The target is an anti-anti-sigma factor from Paenibacillus, possibly a single domain of the full protein. The binding site is mostly helical, with loops around its edges, and mixes hydrophobic side chains with polar and charged ones.

Target sequence: MHLQVETVFEESEYTIMLKGLVDYSTIDQFSFHPPEQTSQITLDLSEVEFIDSTGIGTILSVIHYAGERQIGVEFEGLNDATQELFETLGVFKIMEALLRERC

The binder is a nanobody, and it starts as: EVQLVESGGGLVQPGGSLRLSCAASGGTGDIFYSGWFRQAPGKEREFVAAIVLSSGSTAYADSVKGRFTISADNSKNTAYLQMNSLKPEDTAVYYCAKVSFYSPTDWGQGTLVTVSS

Predicted complex (target, then binder):
């Protein structure tokens, strides 16, 4: 049961690719360090096998980081189950609150 | 260790009001978000309300909008959920959550709210 975090930076876009489990057992494996010139963070969830409410805290921390620095945030690879979890836990509403007042 | 203490739950009649509190103590990090979630029997935990501590921005689930109000007192590390016009479908265990930068979500142990005639 592992989380793999891969990062790619190109043309001011910082992509964080999460693979595997994003939950209480793996959350200590998460870290990210965008370059100063980053204007967009993309969270690629296409290879996430499982995410729970603890893992959502990780997603929110990325969104908060971006909101403080006026960096854009996008999601890639949201499957139906993950999108339903985001809606149930209010991720999109929290993201709106964190990013709207910074822009 | 962060400890979150929920209080204010109980039994109330439909149309009534309750105010929940979530006090954080112990070695908390820099908390940027406080929220309330609830879980009814046989259902998954669902979002209720959140407040971004630095800006005061709030978000609510559609099912509670206009009835519930979240607030925070950063000097006390405490978030509040004012629940008005309560309905039987609001019956659940209410959990508070606090999110710090680079940390897992901290959850309370829950406080039961029962809305029944």
């Amino acid at each position: 049961m592992h989380l793999q975090v891969e990062t790619v930076f190109e043309e001011s876009e910082y992509t964080i690719m999460l693979k595997g489990l994003v939950d209480y057992s793996t959350i200590d494996q998460f870290s990210f360090h965008p370059p100063e010139q980053t204007s967009q963070i993309t969270l690629d969830l296409s290879e996430v096998e499982f995410i729970d409410s603890t893992g959502i805290g990780t997603i929110l921390s990325v969104i908060h980081y971006a909101g403080e620095r006026q960096i854009g945030v996008e999601f890639e690879g949201l499957n139906d189950a993950t999108q339903e979890l985001f809606e149930t836990l209010g991720v999109f509403k929290i993201m709106e609150a964190l990013l709207r007042e910074r822009c | 260790e962060v400890q979150l203490v929920e209080s204010g739950g109980g039994l109330v009649q439909p149309g009534g009001s309750l105010r929940l509190s979530c006090a954080a103590s112990g070695g908390t990090g820099d908390i940027f978000y406080s929220g309330w979630f609830r879980q009814a029997p046989g259902k998954e935990r669902e979002f209720v309300a959140a407040i971004v501590l630095s800006s005061g921005s709030t978000a609510y689930a559609d099912s509670v909008k206009g009835r519930f109000t979240i607030s925070a007192d950063n000097s006390k590390n405490t978030a509040y959920l004012q629940m008005n016009s309560l309905k039987p479908e609001d019956t659940a265990v209410y959990y508070c959550a606090k999110v710090s930068f680079y940390s897992p979500t901290d959850w309370g142990q829950g406080t039961l709210v029962t809305v029944s005639s």

Residues are numbered sequentially along each chain, not by an antibody scheme. Every structure and binding effect here comes from computation rather than experiment.

At the start, the nanobody's CDR1 and CDR3 loops lie along the target helix carrying G57, L60 and S61. Its CDR2 and framework meet a second stretch, from the target's T88 to L98. Each mutant is compared with the working design, meaning the best one so far.

## Mutant 1: F32I and Y33S

With F32I and Y33S in CDR1, the nanobody ranks worse. Its F32 originally rests against the target's L60, S61 and H64, and its Y33 against L60 and I94. Removing both rings plausibly leaves this largely hydrophobic patch poorly covered, and the mutant cannot be placed with confidence.

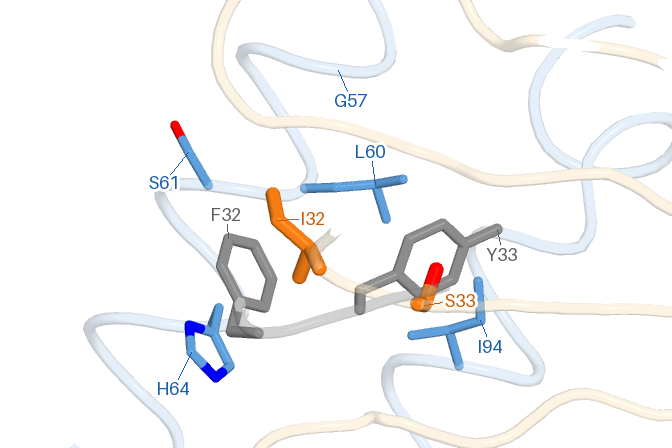
F32I and Y33S near target L60, S61, H64 and I94, with old side chains gray, new ones orange and target residues blue. Here and below, any dashes link polar atoms that lie close in one sampled model; the text counts only contacts that most of the models share.

## Mutant 2: Y33H and A59V

Pairing Y33H with the CDR2 swap A59V is expected to hurt. Histidine is a more polar partner than tyrosine for the target's L60 and I94, while valine adds bulk where alanine meets the target's K93. No reliable pose emerges, so either could be responsible.

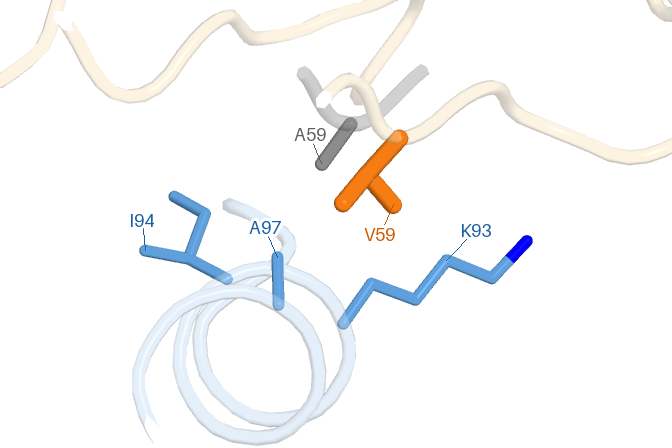
A59V beside target K93, I94 and A97.

## Mutant 3: F32N and V99N

Predicted affinity decreases with F32N and V99N. The binder's V99, in CDR3, sits against the target's G57, where the lack of a side chain exposes the helix surface. Asparagine's amide probably gains little from covering this area, though the new pose is too uncertain to check.

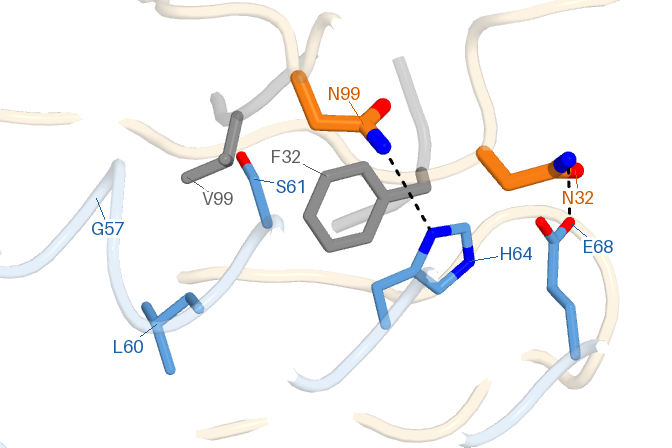
F32N and V99N near target G57, L60, S61 and H64.

## Mutant 4: S100T and Y102L

The CDR3 swaps S100T and Y102L make binding less likely, by the model. The binder's S100 only grazes target S61, while Y102 leans on the target's F32 and hydrogen-bonds to its backbone. Leucine has no hydroxyl to offer, but without a dependable pose the cause stays open.

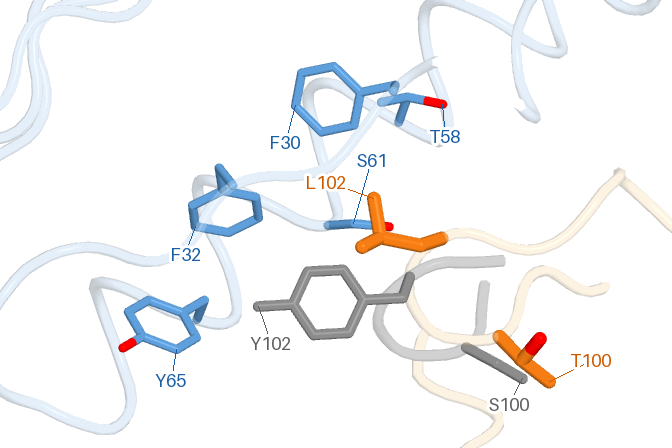
Y102L and S100T near target F30, F32, S61 and Y65.

## Mutant 5: V52I and V99S

V52I combined with V99S ranks worse. The first enlarges the CDR2 residue touching the target's L98, and the second puts a small polar group over the target's G57. Crowding or lost hydrophobic cover might explain it, but the placement is unresolved.

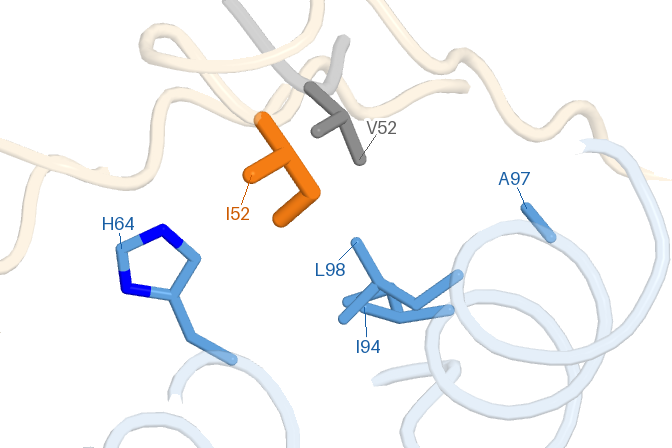
V52I beside target I94, A97 and L98.

## Mutant 6: V52W and S54W

Two tryptophans in CDR2, V52W and S54W, are expected to hurt. The binder's V52 already reaches target L98, so a large ring may not fit there, while S54 has no lasting contact to lose. The model finds no convincing arrangement for this mutant.

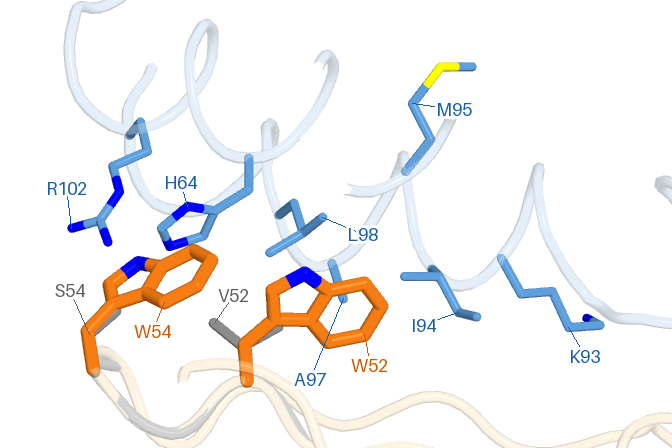
V52W and S54W, laid onto the earlier design's pose, near target H64, A97 and L98.

## Mutant 7: Y102G and P104M

Y102G with P104M leaves predicted affinity about unchanged. Glycine gives up the tyrosine's hold on target F32, and methionine only brushes target S53 and T54, where proline touched I27. The binder's F101 also leaves target Y65. These contacts seem dispensable, and the starting sequence remains the working design.

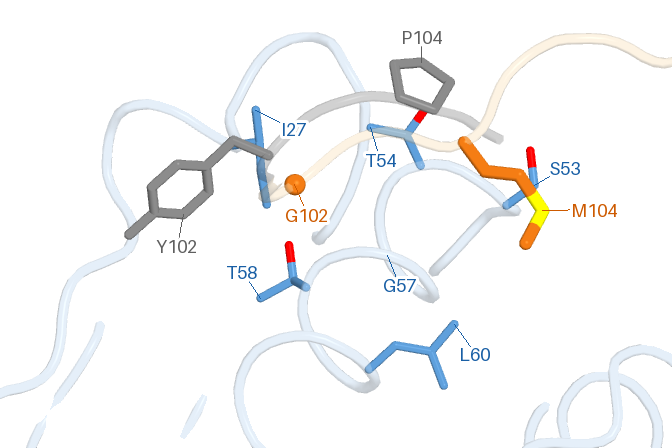
P104M and Y102G near target I27, S53, T54 and T58, with the old binder laid onto the new pose.

## Mutant 8: Y33M and V99P

The mutant carrying Y33M and V99P ranks far better. Methionine keeps the tyrosine's contact with target I94 but not L60, and proline lightly touches L60 where valine met G57. Contacts from the binder's F101 to target Y65, and from P104 to I27, disappear.

The contacts alone do not explain the gain. Flexible methionine may settle more easily against I94, and proline may stiffen CDR3 in a useful shape. Both swaps enter the working design.

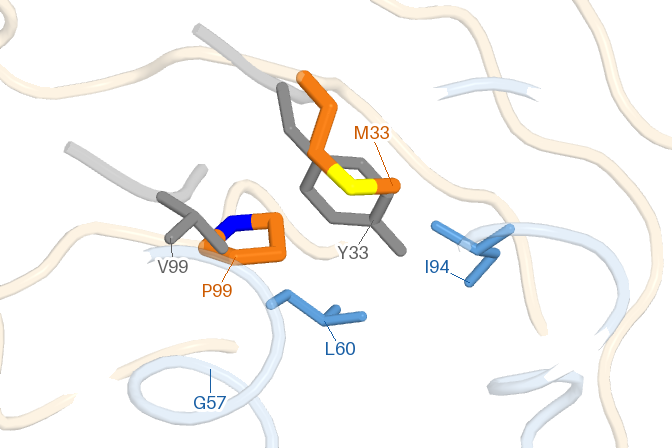
Y33M and V99P near target G57, L60 and I94.

## Mutant 9: F32P and A59P

Predicted affinity decreases sharply with F32P and A59P, and the pose shifts. In the working design, the binder's F32 spans target L60, S61, H64 and L98, but proline retains only H64. P59 extends from target K93 to I94 and A97, and the binder's M33 and P104 gain contacts too. These apparently cannot offset the lost ring or the backbone restrictions of proline.

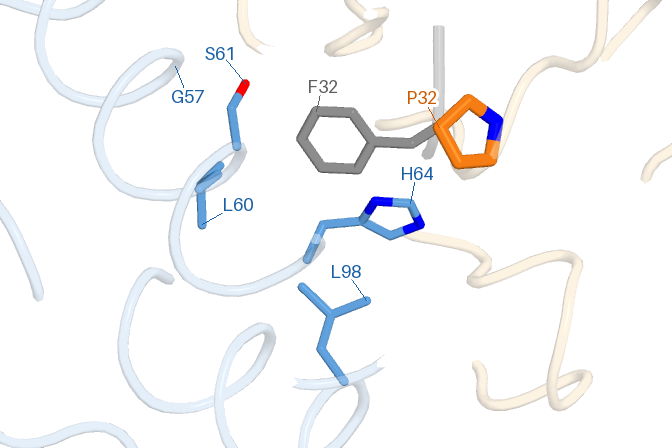
F32P near target L60, S61, H64 and L98.

## Mutant 10: S57F and T58W

S57F and T58W make the nanobody far less likely to bind, by the model. The small original residues sit at target A97, with the threonine also skimming R100. Two aromatics may be too bulky for that approach, although no trustworthy pose is available to confirm it.

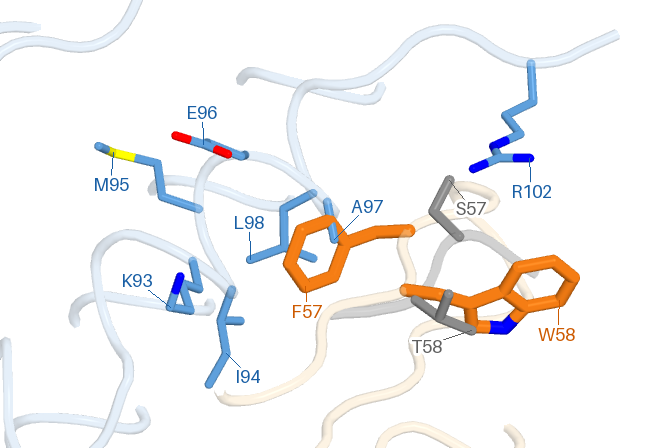
S57F and T58W, laid onto the earlier design's pose, near target K93, A97 and L98.

## Mutant 11: F32K and P104L

F32K plus P104L ranks worse. The lysine keeps target H64 and forms a salt bridge with E68, but lets go of L60, S61 and L98. The leucine reaches target I56, G57 and L60, and the binder's M33 and T105 add contacts. An exposed salt bridge competes with water, so it may be a poor trade for phenylalanine's packing.

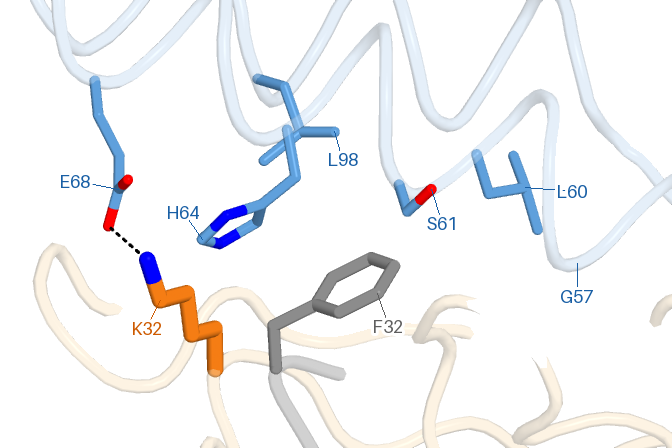
F32K near target L60, H64, E68 and L98.

## Mutant 12: F32S and S55W

Together, F32S and S55W are expected to hurt badly. Serine is too short to cover the target's L60 and L98 as phenylalanine does, and tryptophan adds bulk at a CDR2 position that just grazes target R102. The pose becomes uncertain, leaving the two effects unseparated.

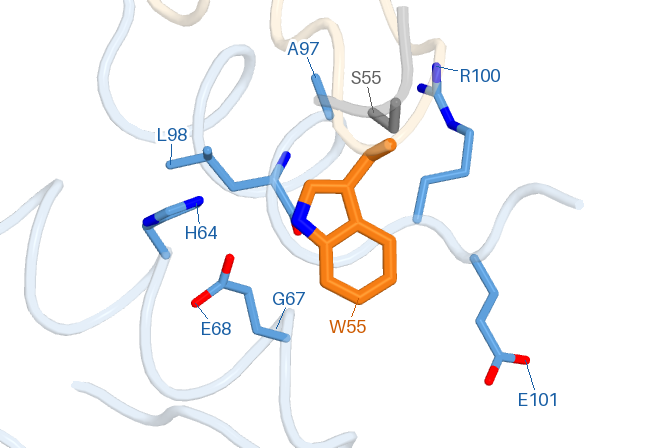
S55W, laid onto the earlier design's pose, near target H64, E68, L98 and R100.

## Mutant 13: Y102G and T105Q

Predicted affinity increases with Y102G and T105Q. Neither old residue holds a steady contact in the working design. Now G102 makes a backbone hydrogen bond to target T58, while Q105 lies against target S53 and makes a backbone hydrogen bond to T54. The binder's P99 also meets target G57, and F101 gains V62.

Glycine may let CDR3 settle closer to the helix, though it gave no net gain alongside P104M in mutant 7. Both swaps are carried forward.

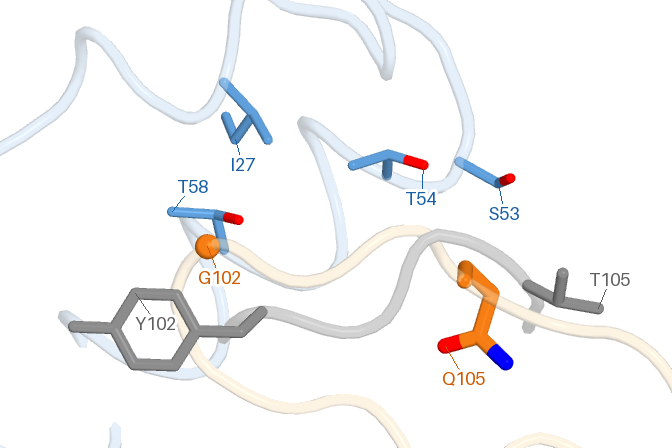
T105Q and Y102G near target S53, T54 and T58.

## Mutant 14: S100G and P104Y

With S100G and P104Y, binding is less likely, by the model. Tyrosine reaches target Y24, I27 and T54, but glycine loses the serine's light touch on the helix. The binder's P99 slips off target G57, and F101 off target F30 and T58. Adding a glycine and removing a proline may loosen the loop that positions them.

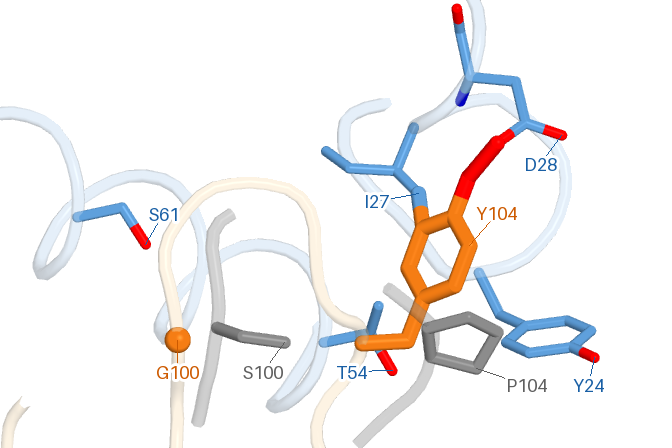
P104Y and S100G near target Y24, I27, T54 and S61.

## Mutant 15: S57N and S103T

S57N together with S103T ranks better. Where serine simply touches target A97, asparagine contacts both A97 and R100 and hydrogen-bonds to their backbones. Its longer amide side chain suits exposed backbone near a helix end. T103 brushes target T54 and T58 just as serine does, so N57 is the likelier contributor. The working design takes both.

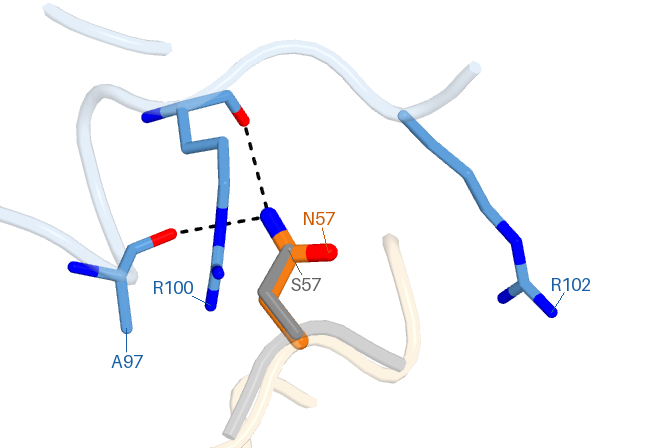
S57N beside target A97, R100 and R102.

## Mutant 16: F32T and S55P

F32T and S55P bring a large decrease in predicted affinity. Threonine hydrogen-bonds to target H64 and E68 in place of the ring's broad packing, and proline loses the serine's contact with target R102. The pose shifts, separating the binder's S54 from target E68 and N57 from R100. Again, polar contacts at position 32 seem a weak substitute.

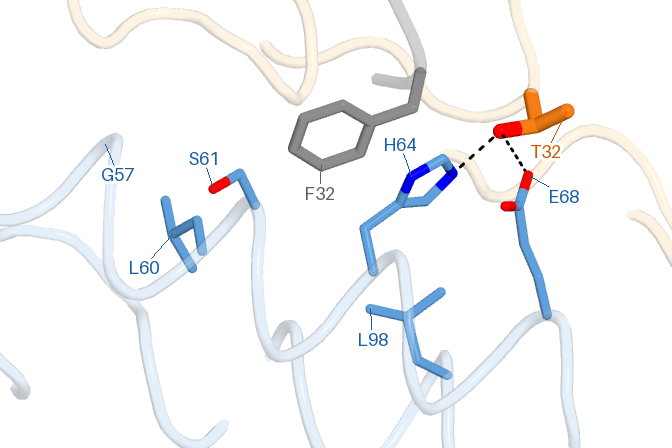
F32T near target L60, H64, E68 and L98.

## Mutant 17: N57S and P99V

Reverting two positions, with N57S and P99V, is expected to hurt. Serine keeps target A97 but loses R100 and the backbone hydrogen bonds. Valine still meets target G57, yet the binder's F101 leaves target F30 and T58, which fits a loop-shaping role for proline. The bond from binder S54 to target E68 also goes.

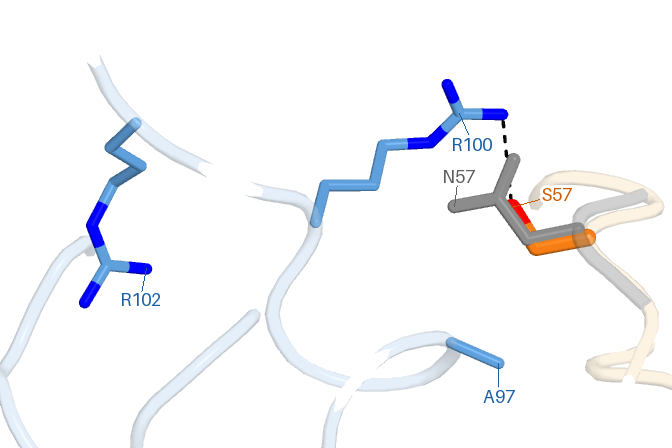
N57S beside target A97, R100 and R102.

## Mutant 18: N57S and F101Y

N57S paired with F101Y ranks worse. The binder's F101 nestles among target F30, F32, T58, S61 and V62, whereas tyrosine keeps only S61, perhaps because its hydroxyl is awkward to bury. The binder's S54, P99 and G102 lose contacts as well. Since N57's hydrogen bonds also vanish, tyrosine cannot take all the blame.

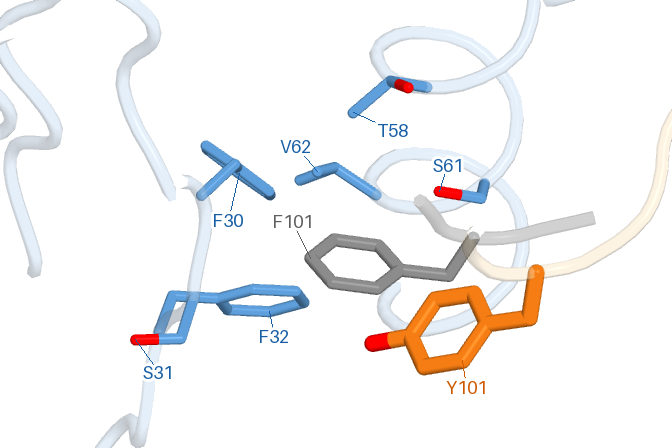
F101Y near target F30, F32, T58, S61 and V62.

## Mutant 19: P99Q and F101L

The model makes the P99Q and F101L mutant less likely to bind. Glutamine still touches target G57, but leucine abandons the phenylalanine's niche for target H64. The binder's S54, G102 and Q105 lose their hydrogen bonds, while P104 picks up target Y24 and T54. CDR3 seems to seat differently without its proline and ring.

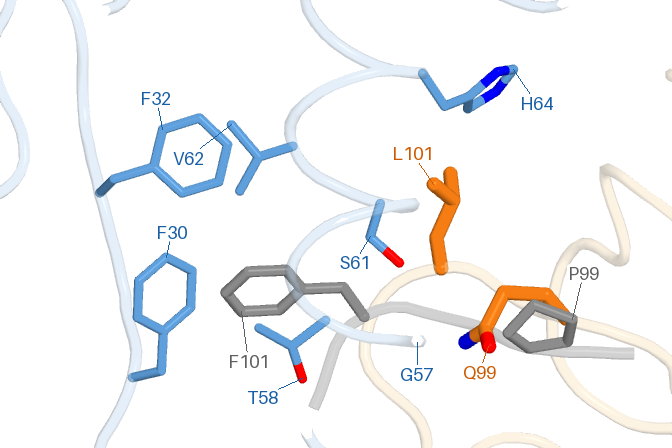
F101L and P99Q near target F30, F32, G57, V62 and H64.

## What this target wants

The best design is mutant 15, which carries Y33M, S57N, V99P, Y102G, S103T and T105Q. It ranks far better than the start, and its predicted interface is confident.

Final sequence: EVQLVESGGGLVQPGGSLRLSCAASGGTGDIFMSGWFRQAPGKEREFVAAIVLSSGNTAYADSVKGRFTISADNSKNTAYLQMNSLKPEDTAVYYCAKPSFGTPQDWGQGTLVTVSS

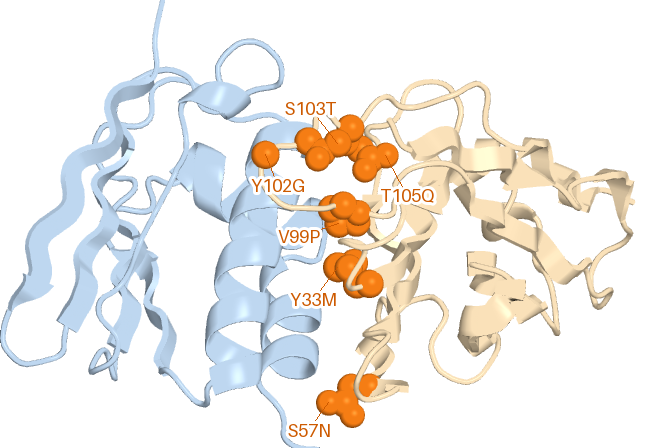
The whole final complex, with the target pale blue, the binder pale orange and side chains that differ from the start as orange spheres.

The predictions favor two phenylalanines in the binder: F32 across target L60, S61, H64 and L98, and F101 among target F30, F32, T58, S61 and V62. Between them and the framework, methionine at 33 and the small V52 suit the target's I94 and L98. Framework F37 and F47 cover target L89, and D62 pairs with target K93, though these three were never varied.

In CDR3, the favored combination is proline at 99 with glycine at 102 and glutamine at 105, which make backbone hydrogen bonds to target T58 and T54. In CDR2, asparagine at 57 suits the backbone of target A97 and R100.

Swaps always came in pairs, so these preferences are inferences. Still, the predictions argue against replacing either phenylalanine, loading CDR2 with large aromatics, or gaining contacts at position 104 while disturbing the ones already in place.